The binder covers a largely helical surface of a DUF2624 domain-containing protein from Pallidibacillus, where phenylalanines, leucines and isoleucines lie among lysines and polar side chains. It is a helical minibinder of 84 residues that meets the target with its second and third helices. Nothing here has been tested at the bench: structures and effects on binding all come from computation.

Target sequence: MKFLEKIINAKLNGISGKELQKFAFQFNIDVTLEQAELVSRYLKGKNIDVFNKTDRENLLKEISNIAGPETAKKVNQLFSNFVN

Starting design: SSEDEEEIKEYVYRILKRLLRWLRRKAEESGSSSKARNLIIMLELLMDDIVDEVMREVGAGADEDEVIRALEEFADAFKKALSQ

Modelled complex:
Amino acid sequence: MKFLEKIINAKLNGISGKELQKFAFQFNIDVTLEQAELVSRYLKGKNIDVFNKTDRENLLKEISNIAGPETAKKVNQLFSNFVN
Amino acid sequence: SSEDEEEIKEYVYRILKRLLRWLRRKAEESGSSSKARNLIIMLELLMDDIVDEVMREVGAGADEDEVIRALEEFADAFKKALSQ
């Protein structure tokens, strides 16, 4: 699993707002481009490890602040598919 | 050499495509499991990134046989995680 974790973290930490919006849509998570750009800026500045519980919780709080608690809930549910 | 790199690249794609076929069959067997569908989407979105990371490691001097073995172990772990 460390190999996949490295790829996922690298992708998220380098992702543009446009690309993030497209990825979210594939998972049935609708966000505006403005929201996705703000999340992208947070990711780029933090070098987040989404497989670390603290980093993931902080990211989810930031997503809730930017896009609302329902979006954060959907993202949390998505993370649960890859973090057992 | 570039011929060796191309052979490795093709082999990595074959491993990932076999994993993707397995996931699709598993999703059909388990019905409309959201976990299986999300894993399929994630692998489809990341396939080129996984290949690029493998080729980057080989280009940086990693042992080709060790990298391929690690990728095969990753595929097996992915299958086990989904089966649980």
């Amino acid at each position: 699993m460390k190999f996949l974790e490295k790829i996922i973290n690298a992708k998220l930490n380098g992702i543009s707002g446009k690309e993030l919006q497209k990825f979210a849509f594939q998972f049935n998570i609708d966000v505006t481009l403005e929201q996705a750009e703000l999340v992208s800026r947070y990711l780029k500045g933090k070098n987040i490890d989404v497989f670390n519980k603290t980093d993931r919780e902080n990211l989810l709080k930031e997503i809730s602040n930017i896009a609302g608690p329902e979006t954060a809930k959907k993202v949390n549910q998505l993370f649960s598919n890859f973090v057992n | 050499s570039s011929e060796d790199e191309e052979e490795i690249k093709e082999y990595v794609y074959r491993i990932l495509k076999r994993l993707l076929r397995w996931l699709r069959r598993k999703a059909e067997e388990s019905g409309s499991s959201s976990k299986a569908r999300n894993l399929i989407i994630m692998l489809e979105l990341l396939m080129d990134d996984i290949v690029d990371e493998v080729m980057r490691e080989v280009g940086a001097g990693a042992d080709e046989d060790e990298v391929i073995r690690a990728l095969e172990e990753f595929a097996d772990a992915f299958k086990k995680a989904l089966s649980q």

Every mutation is in the binder, and each design is made from, and compared with, the best design so far.

Problem: What does S34M + L46W do to the starting design?

Solution: The modelled interface deteriorates sharply. In the second helix, the binder's Ser34 only grazed the target's Asn81, while Leu46 lay against the target's Ile7, Ile8 and Lys11. The variant has no reliable pose. Tryptophan may be too bulky here, but the two mutations cannot be separated.

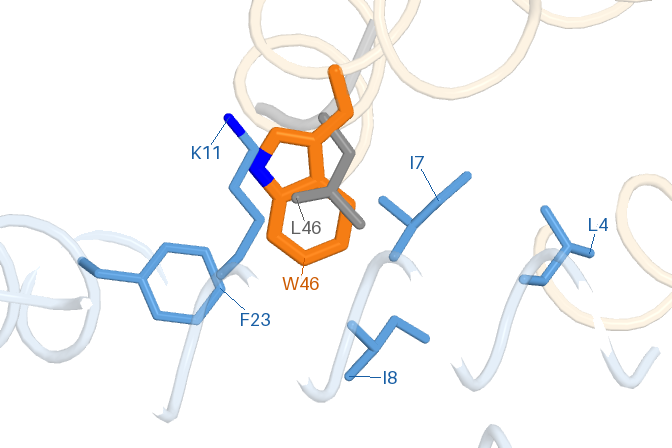
L46W near the target's Ile7, Ile8 and Lys11, with the old side chain gray, the new one orange and target residues blue. Only one of the repeated predictions is pictured each time, with dashes for its possible hydrogen bonds; the discussion ignores those that don't recur across predictions.

Problem: What comes of A81G, in the third helix?

Solution: Predicted binding is about the same. Neither alanine nor glycine makes lasting contact with the target, so the lost methyl group apparently contributes little.

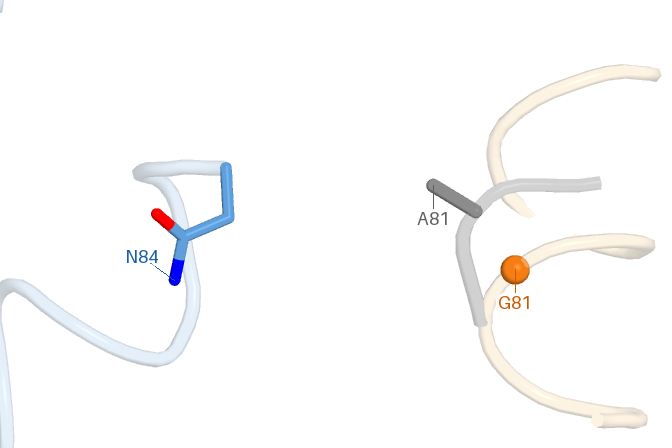
A81G and the target's Asn84.

Problem: How does the second helix take L45K?

Solution: The mutation is predicted to impair binding. The binder's Leu45 rested on the target's Phe23 and Phe27; lysine keeps Phe23 but trades Phe27 for Gln26. A flexible, charged side chain probably covers these aromatic rings less well.

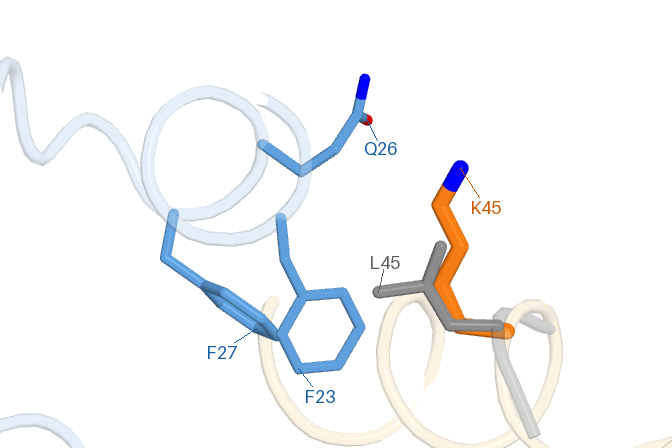
L45K with the target's Phe23, Gln26 and Phe27.

Problem: What happens with K35E + L46N?

Solution: A large loss of binding is predicted, and the binder cannot be placed with confidence. Its Lys35 leaned on the target's Asn81, and its Leu46 on Ile7, Ile8 and Lys11. A polar asparagine beside the isoleucines is a plausible cause, though the charge reversal may contribute.

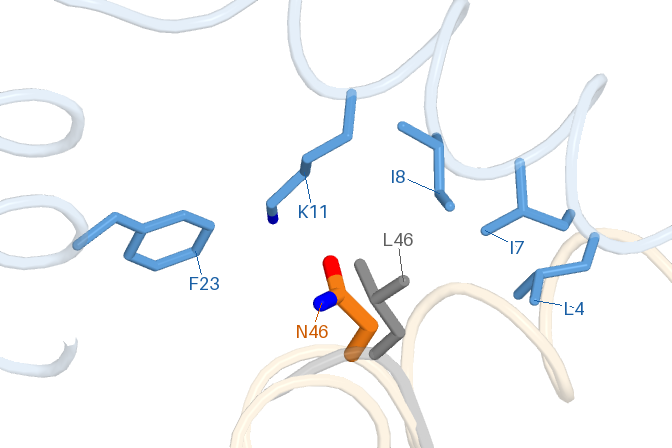
L46N, overlaid on the earlier pose, near the target's Ile7, Ile8 and Lys11.

Problem: F74W enlarges a ring in the third helix. With what effect?

Solution: The modelled interface holds steady. Tryptophan keeps phenylalanine's contact with the target's Leu4 and also reaches Met1. The extra bulk seems to fit without adding much.

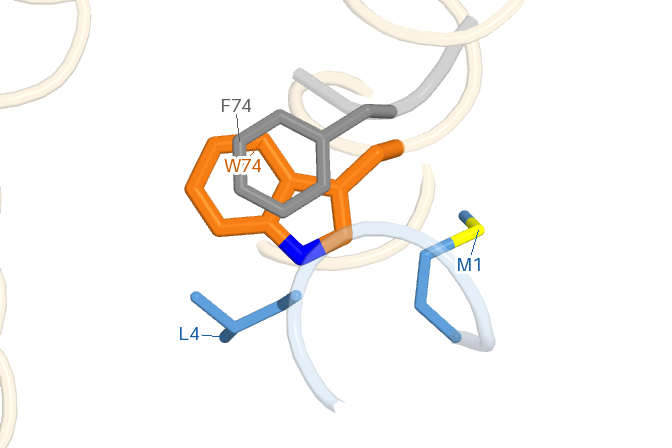
F74W with the target's Met1 and Leu4.

Problem: What does L46D do alone?

Solution: The modelled interface deteriorates badly, leaving no trustworthy pose. This time position 46 is solely responsible. Although the target's Lys11 offers a positive charge, aspartate probably pays heavily for shedding water beside Ile7 and Ile8, where leucine made hydrophobic contact.

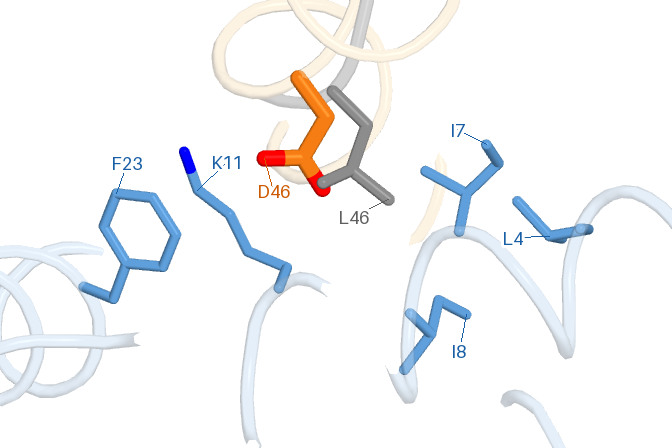
L46D, superposed on the earlier pose, near the target's Ile7, Ile8 and Lys11.

Problem: What follows when D49E lengthens an acid in the second helix?

Solution: Predicted binding barely moves. Like aspartate, glutamate lies against the target's Lys11 and forms a salt bridge with it. It also approaches the like charge of the target's Glu19, with no evident net cost.

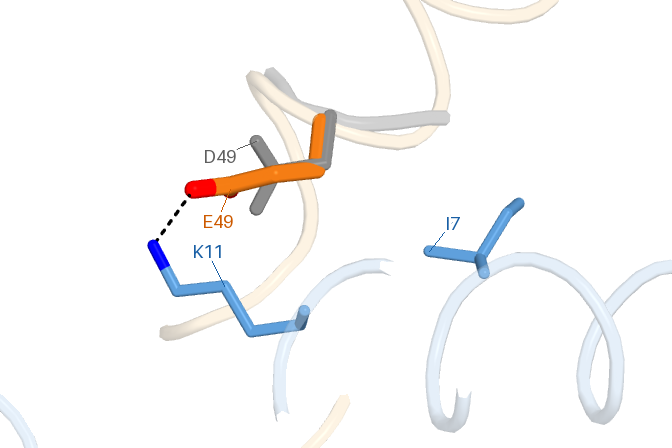
D49E with the target's Ile7 and Lys11.

Problem: How does L45V + L46V fare?

Solution: The modelled interface is essentially unchanged. The binder's Val45 keeps the target's Phe23, loses Phe27 and picks up Lys11, while Val46 retains only Ile7. Both side chains shrink but stay hydrophobic, which may be why the pair is tolerated.

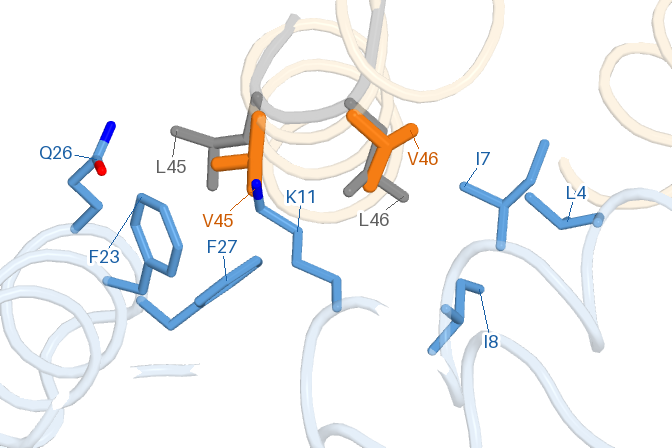
L45V + L46V with the target's Ile7, Ile8, Lys11, Phe23 and Phe27.

Problem: What is the effect of F78L, in the third helix?

Solution: It leaves predicted binding about where it was. Phenylalanine touched the target's Leu4, and leucine touches Met1 instead. One hydrophobic contact replaces another, so the ring appears dispensable.

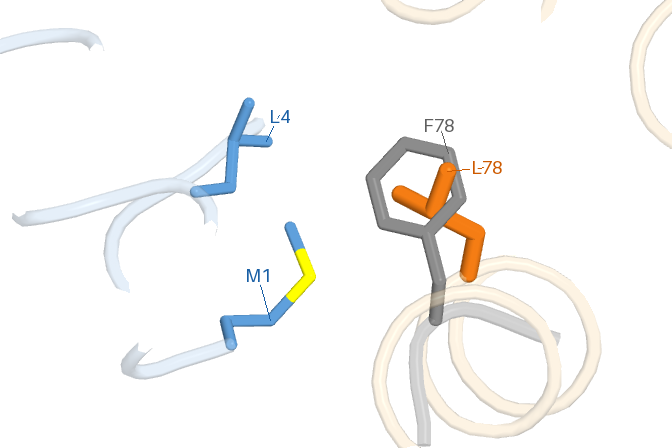
F78L with the target's Met1 and Leu4.

Problem: What does E57H change in the second helix?

Solution: There is little difference in predicted binding. The binder's Glu57 formed a salt bridge with the target's Lys6, whereas histidine finds no consistent partner. The bridge may be expendable because the binder's Glu53 also pairs with that lysine.

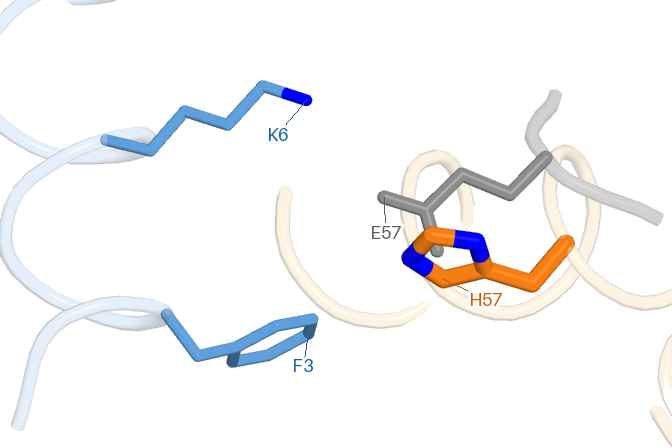
E57H with the target's Phe3 and Lys6.

Problem: How does the design respond to S34N + I41W?

Solution: The pair is predicted to impair binding severely, and no dependable pose emerges. The binder's Ser34 only brushed the target's Asn81, but Ile41 sat against Gln26 and Phe27. Crowding by tryptophan is plausible, although neither mutation is tested alone.

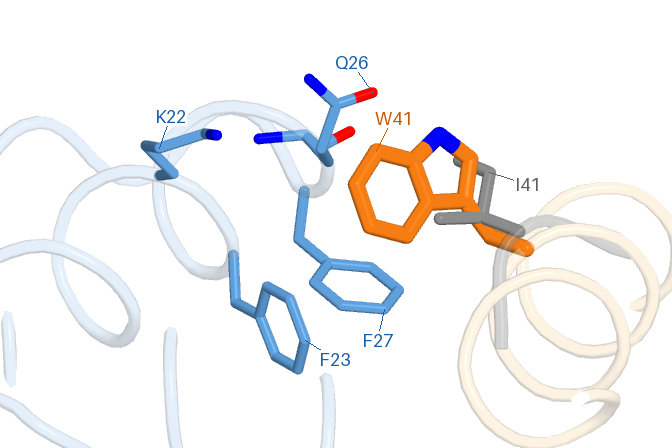
I41W, overlaid on the earlier pose, near the target's Phe23, Gln26 and Phe27.

Problem: N38Y puts a ring in the second helix. What results?

Solution: The modelled interface deteriorates. The binder's Asn38 nestled against the target's Phe27 and Leu78 and hydrogen-bonded to Asn81. Tyrosine touches the same residues without that bond, and the binder's Leu45 loses Phe27, suggesting that the ring disturbs nearby packing.

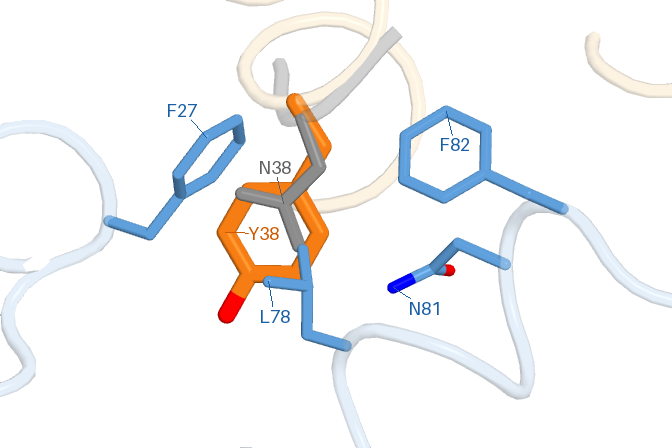
N38Y with the target's Phe27, Leu78, Asn81 and Phe82.

Problem: What about L45I, which swaps leucine for its isomer?

Solution: The modelled interface improves, making this the best design so far. Isoleucine meets the target's Phe23 and Phe27 just as leucine did, so the contacts do not explain the gain. Its branching may simply fit the rings better.

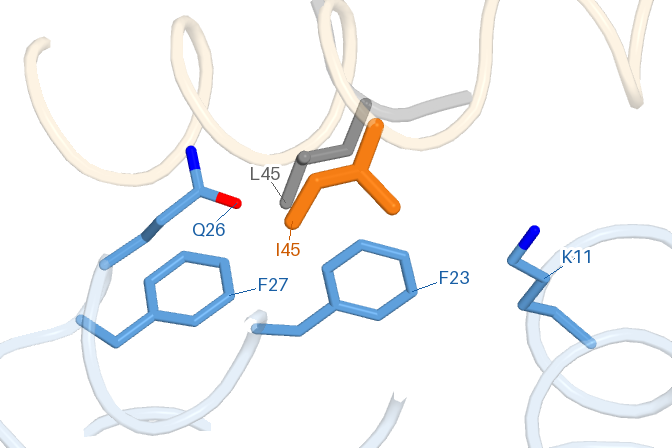
L45I with the target's Lys11, Phe23, Gln26 and Phe27.

Problem: With Ile45 in place, what does E53G do?

Solution: Predicted binding stays roughly level. In the second helix, Glu53 lay along the target's Phe3, Lys6 and Ile7 and formed a salt bridge with Lys6; glycine merely skims Ile7. The binder's Ile50 loses Phe3 and Ile7, but its Val67 and Ala70 now reach Phe3, perhaps compensating. Glu53 is retained.

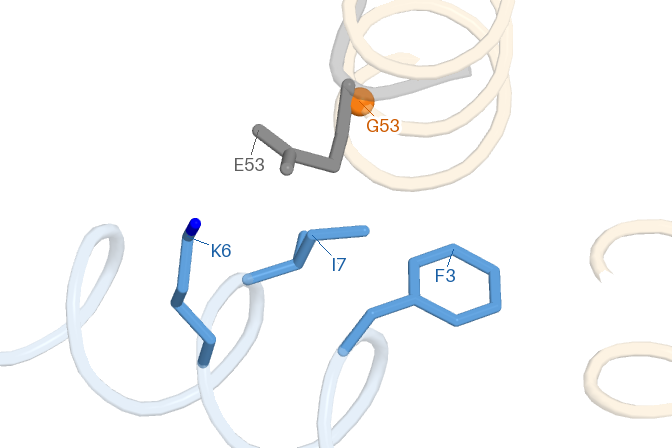
E53G with the target's Phe3, Lys6 and Ile7.

Problem: Where does I15S + A81R lead?

Solution: Together they are predicted to improve binding, and both are carried forward. Position 15, in the first helix, has no stable target contact before or after. Unlike alanine, the binder's Arg81 reaches the target's Phe82, lying against it and hydrogen-bonding to its backbone. The binder's Phe74 also gains the target's Phe3. Arginine's reach is the likelier explanation, but a contribution from Ser15 cannot be excluded.

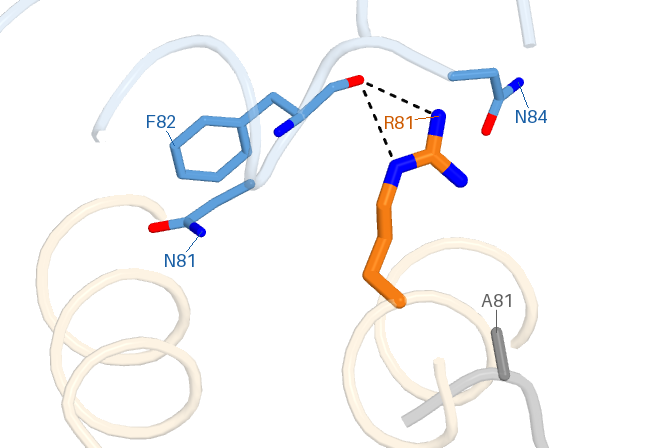
A81R, with the old binder overlaid on the new pose, near the target's Asn81, Phe82 and Asn84.

Problem: What does N38D + E73D do to this design?

Solution: Predicted binding weakens. The binder's Asp38 keeps asparagine's contacts, including the hydrogen bond to the target's Asn81, and adds Phe82. In the third helix, Asp73 loses glutamate's faint touch on the target's Met1, and Phe74 slips off Phe3. A charge among hydrophobic residues may be costly at position 38, but either mutation could be responsible.

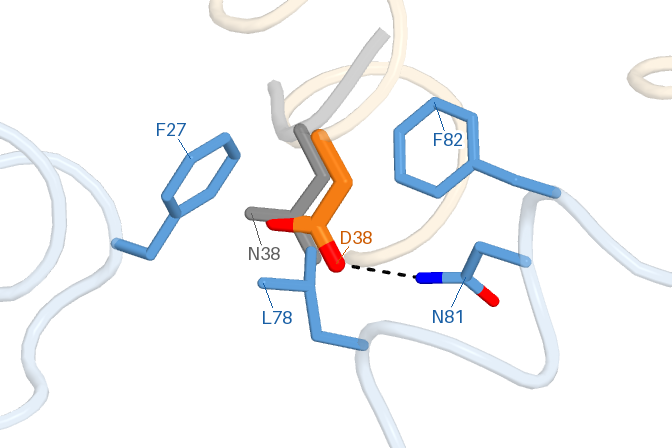
N38D with the target's Phe27, Leu78, Asn81 and Phe82.

Problem: What is the outcome of I45D + L46Q?

Solution: The modelled interface deteriorates drastically, with no credible pose. The binder's Ile45 covered the target's Phe23 and Phe27, and Leu46 met Ile7, Ile8 and Lys11. Making both polar probably strips away hydrophobic packing, in line with the earlier single mutations L45K and L46D.

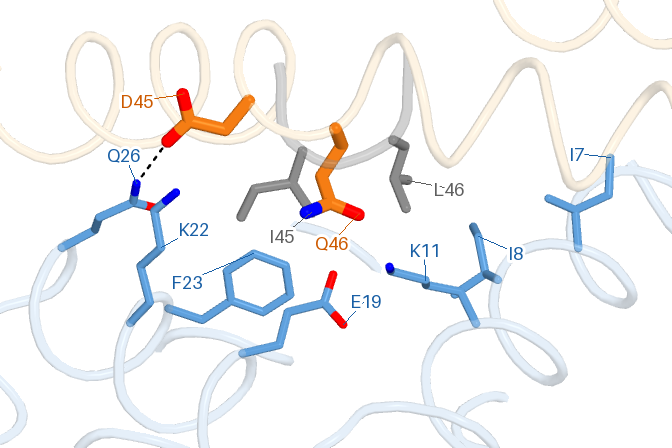
I45D + L46Q near the target's Ile7, Ile8, Lys11 and Phe23.

Problem: How does N38F play out?

Solution: It is predicted to impair binding. Phenylalanine touches the target's Phe27, Leu78, Asn81 and Phe82 but cannot make asparagine's hydrogen bond. Along the same helix, the binder's Lys35 loses the target's Asn81, Arg37 its hydrogen bond to the Gln26 backbone, and Leu46 its contact with Ile7. As with tyrosine, the ring seems to unsettle its neighbors.

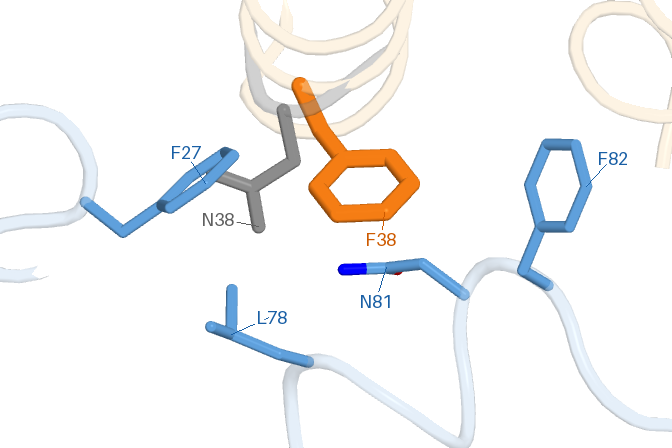
N38F with the target's Phe27, Leu78, Asn81 and Phe82.

Problem: What does A70L do in the third helix?

Solution: The modelled interface improves, and the mutation is kept. Alanine had no steady contact, whereas leucine reaches the target's Phe3. The binder's Ile50 and Val54 give up that ring, while Glu57 gains it and Phe74 gains the target's Ile7. The longer hydrophobic side chain probably helps the third helix settle against the target.

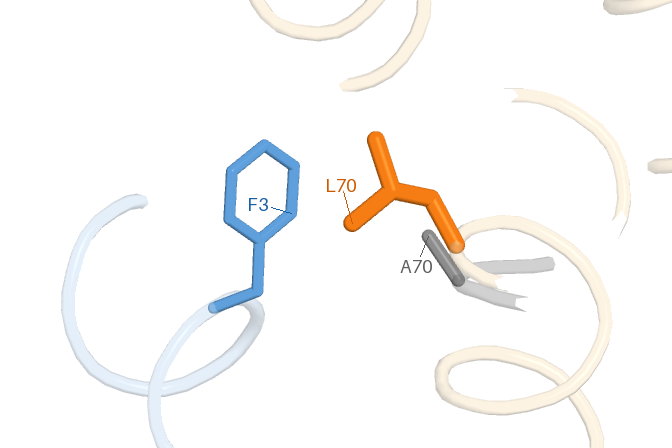
A70L with the target's Phe3.

The best design overall carries I15S + L45I + A70L + A81R. Its interface is modelled with confidence, and it is predicted to bind far better than the starting design.

Final design: SSEDEEEIKEYVYRSLKRLLRWLRRKAEESGSSSKARNLIIMLEILMDDIVDEVMREVGAGADEDEVIRLLEEFADAFKKRLSQ

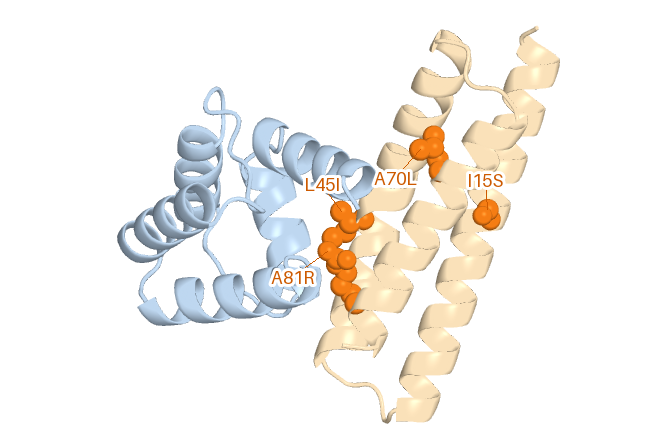
The final complex, with the target pale blue, the binder pale orange and side chains that differ from the start as orange spheres.

For this target, the predictions favor a hydrophobic stripe of moderately sized side chains along the binder's second helix. Isoleucine does best of those tried at position 45, against the target's Phe23 and Phe27, and leucine suits position 46, by Ile8 and Lys11, though paired valines are tolerated. The binder's Leu39, Ile41 and Met42 continue the stripe over the target's Phe27 and Phe82. At binder position 38, the preference is for a small, neutral asparagine that hydrogen-bonds to the target's Asn81.

On the third helix, they favor leucine at position 70, against the target's Phe3, and accept phenylalanine or tryptophan at 74, over Leu4. Arginine at 81, reaching the target's Phe82, is favored in combination with Ser15. The binder's acids at 49, 53 and 57 complement the target's lysines but individually tolerate the changes tried.

The predictions argue against charges at binder positions 45 and 46 and aromatic rings at 38. Tryptophan at 41 or 46, polar amides at 46 and aspartate at 38 also look risky, although each appears only alongside another mutation.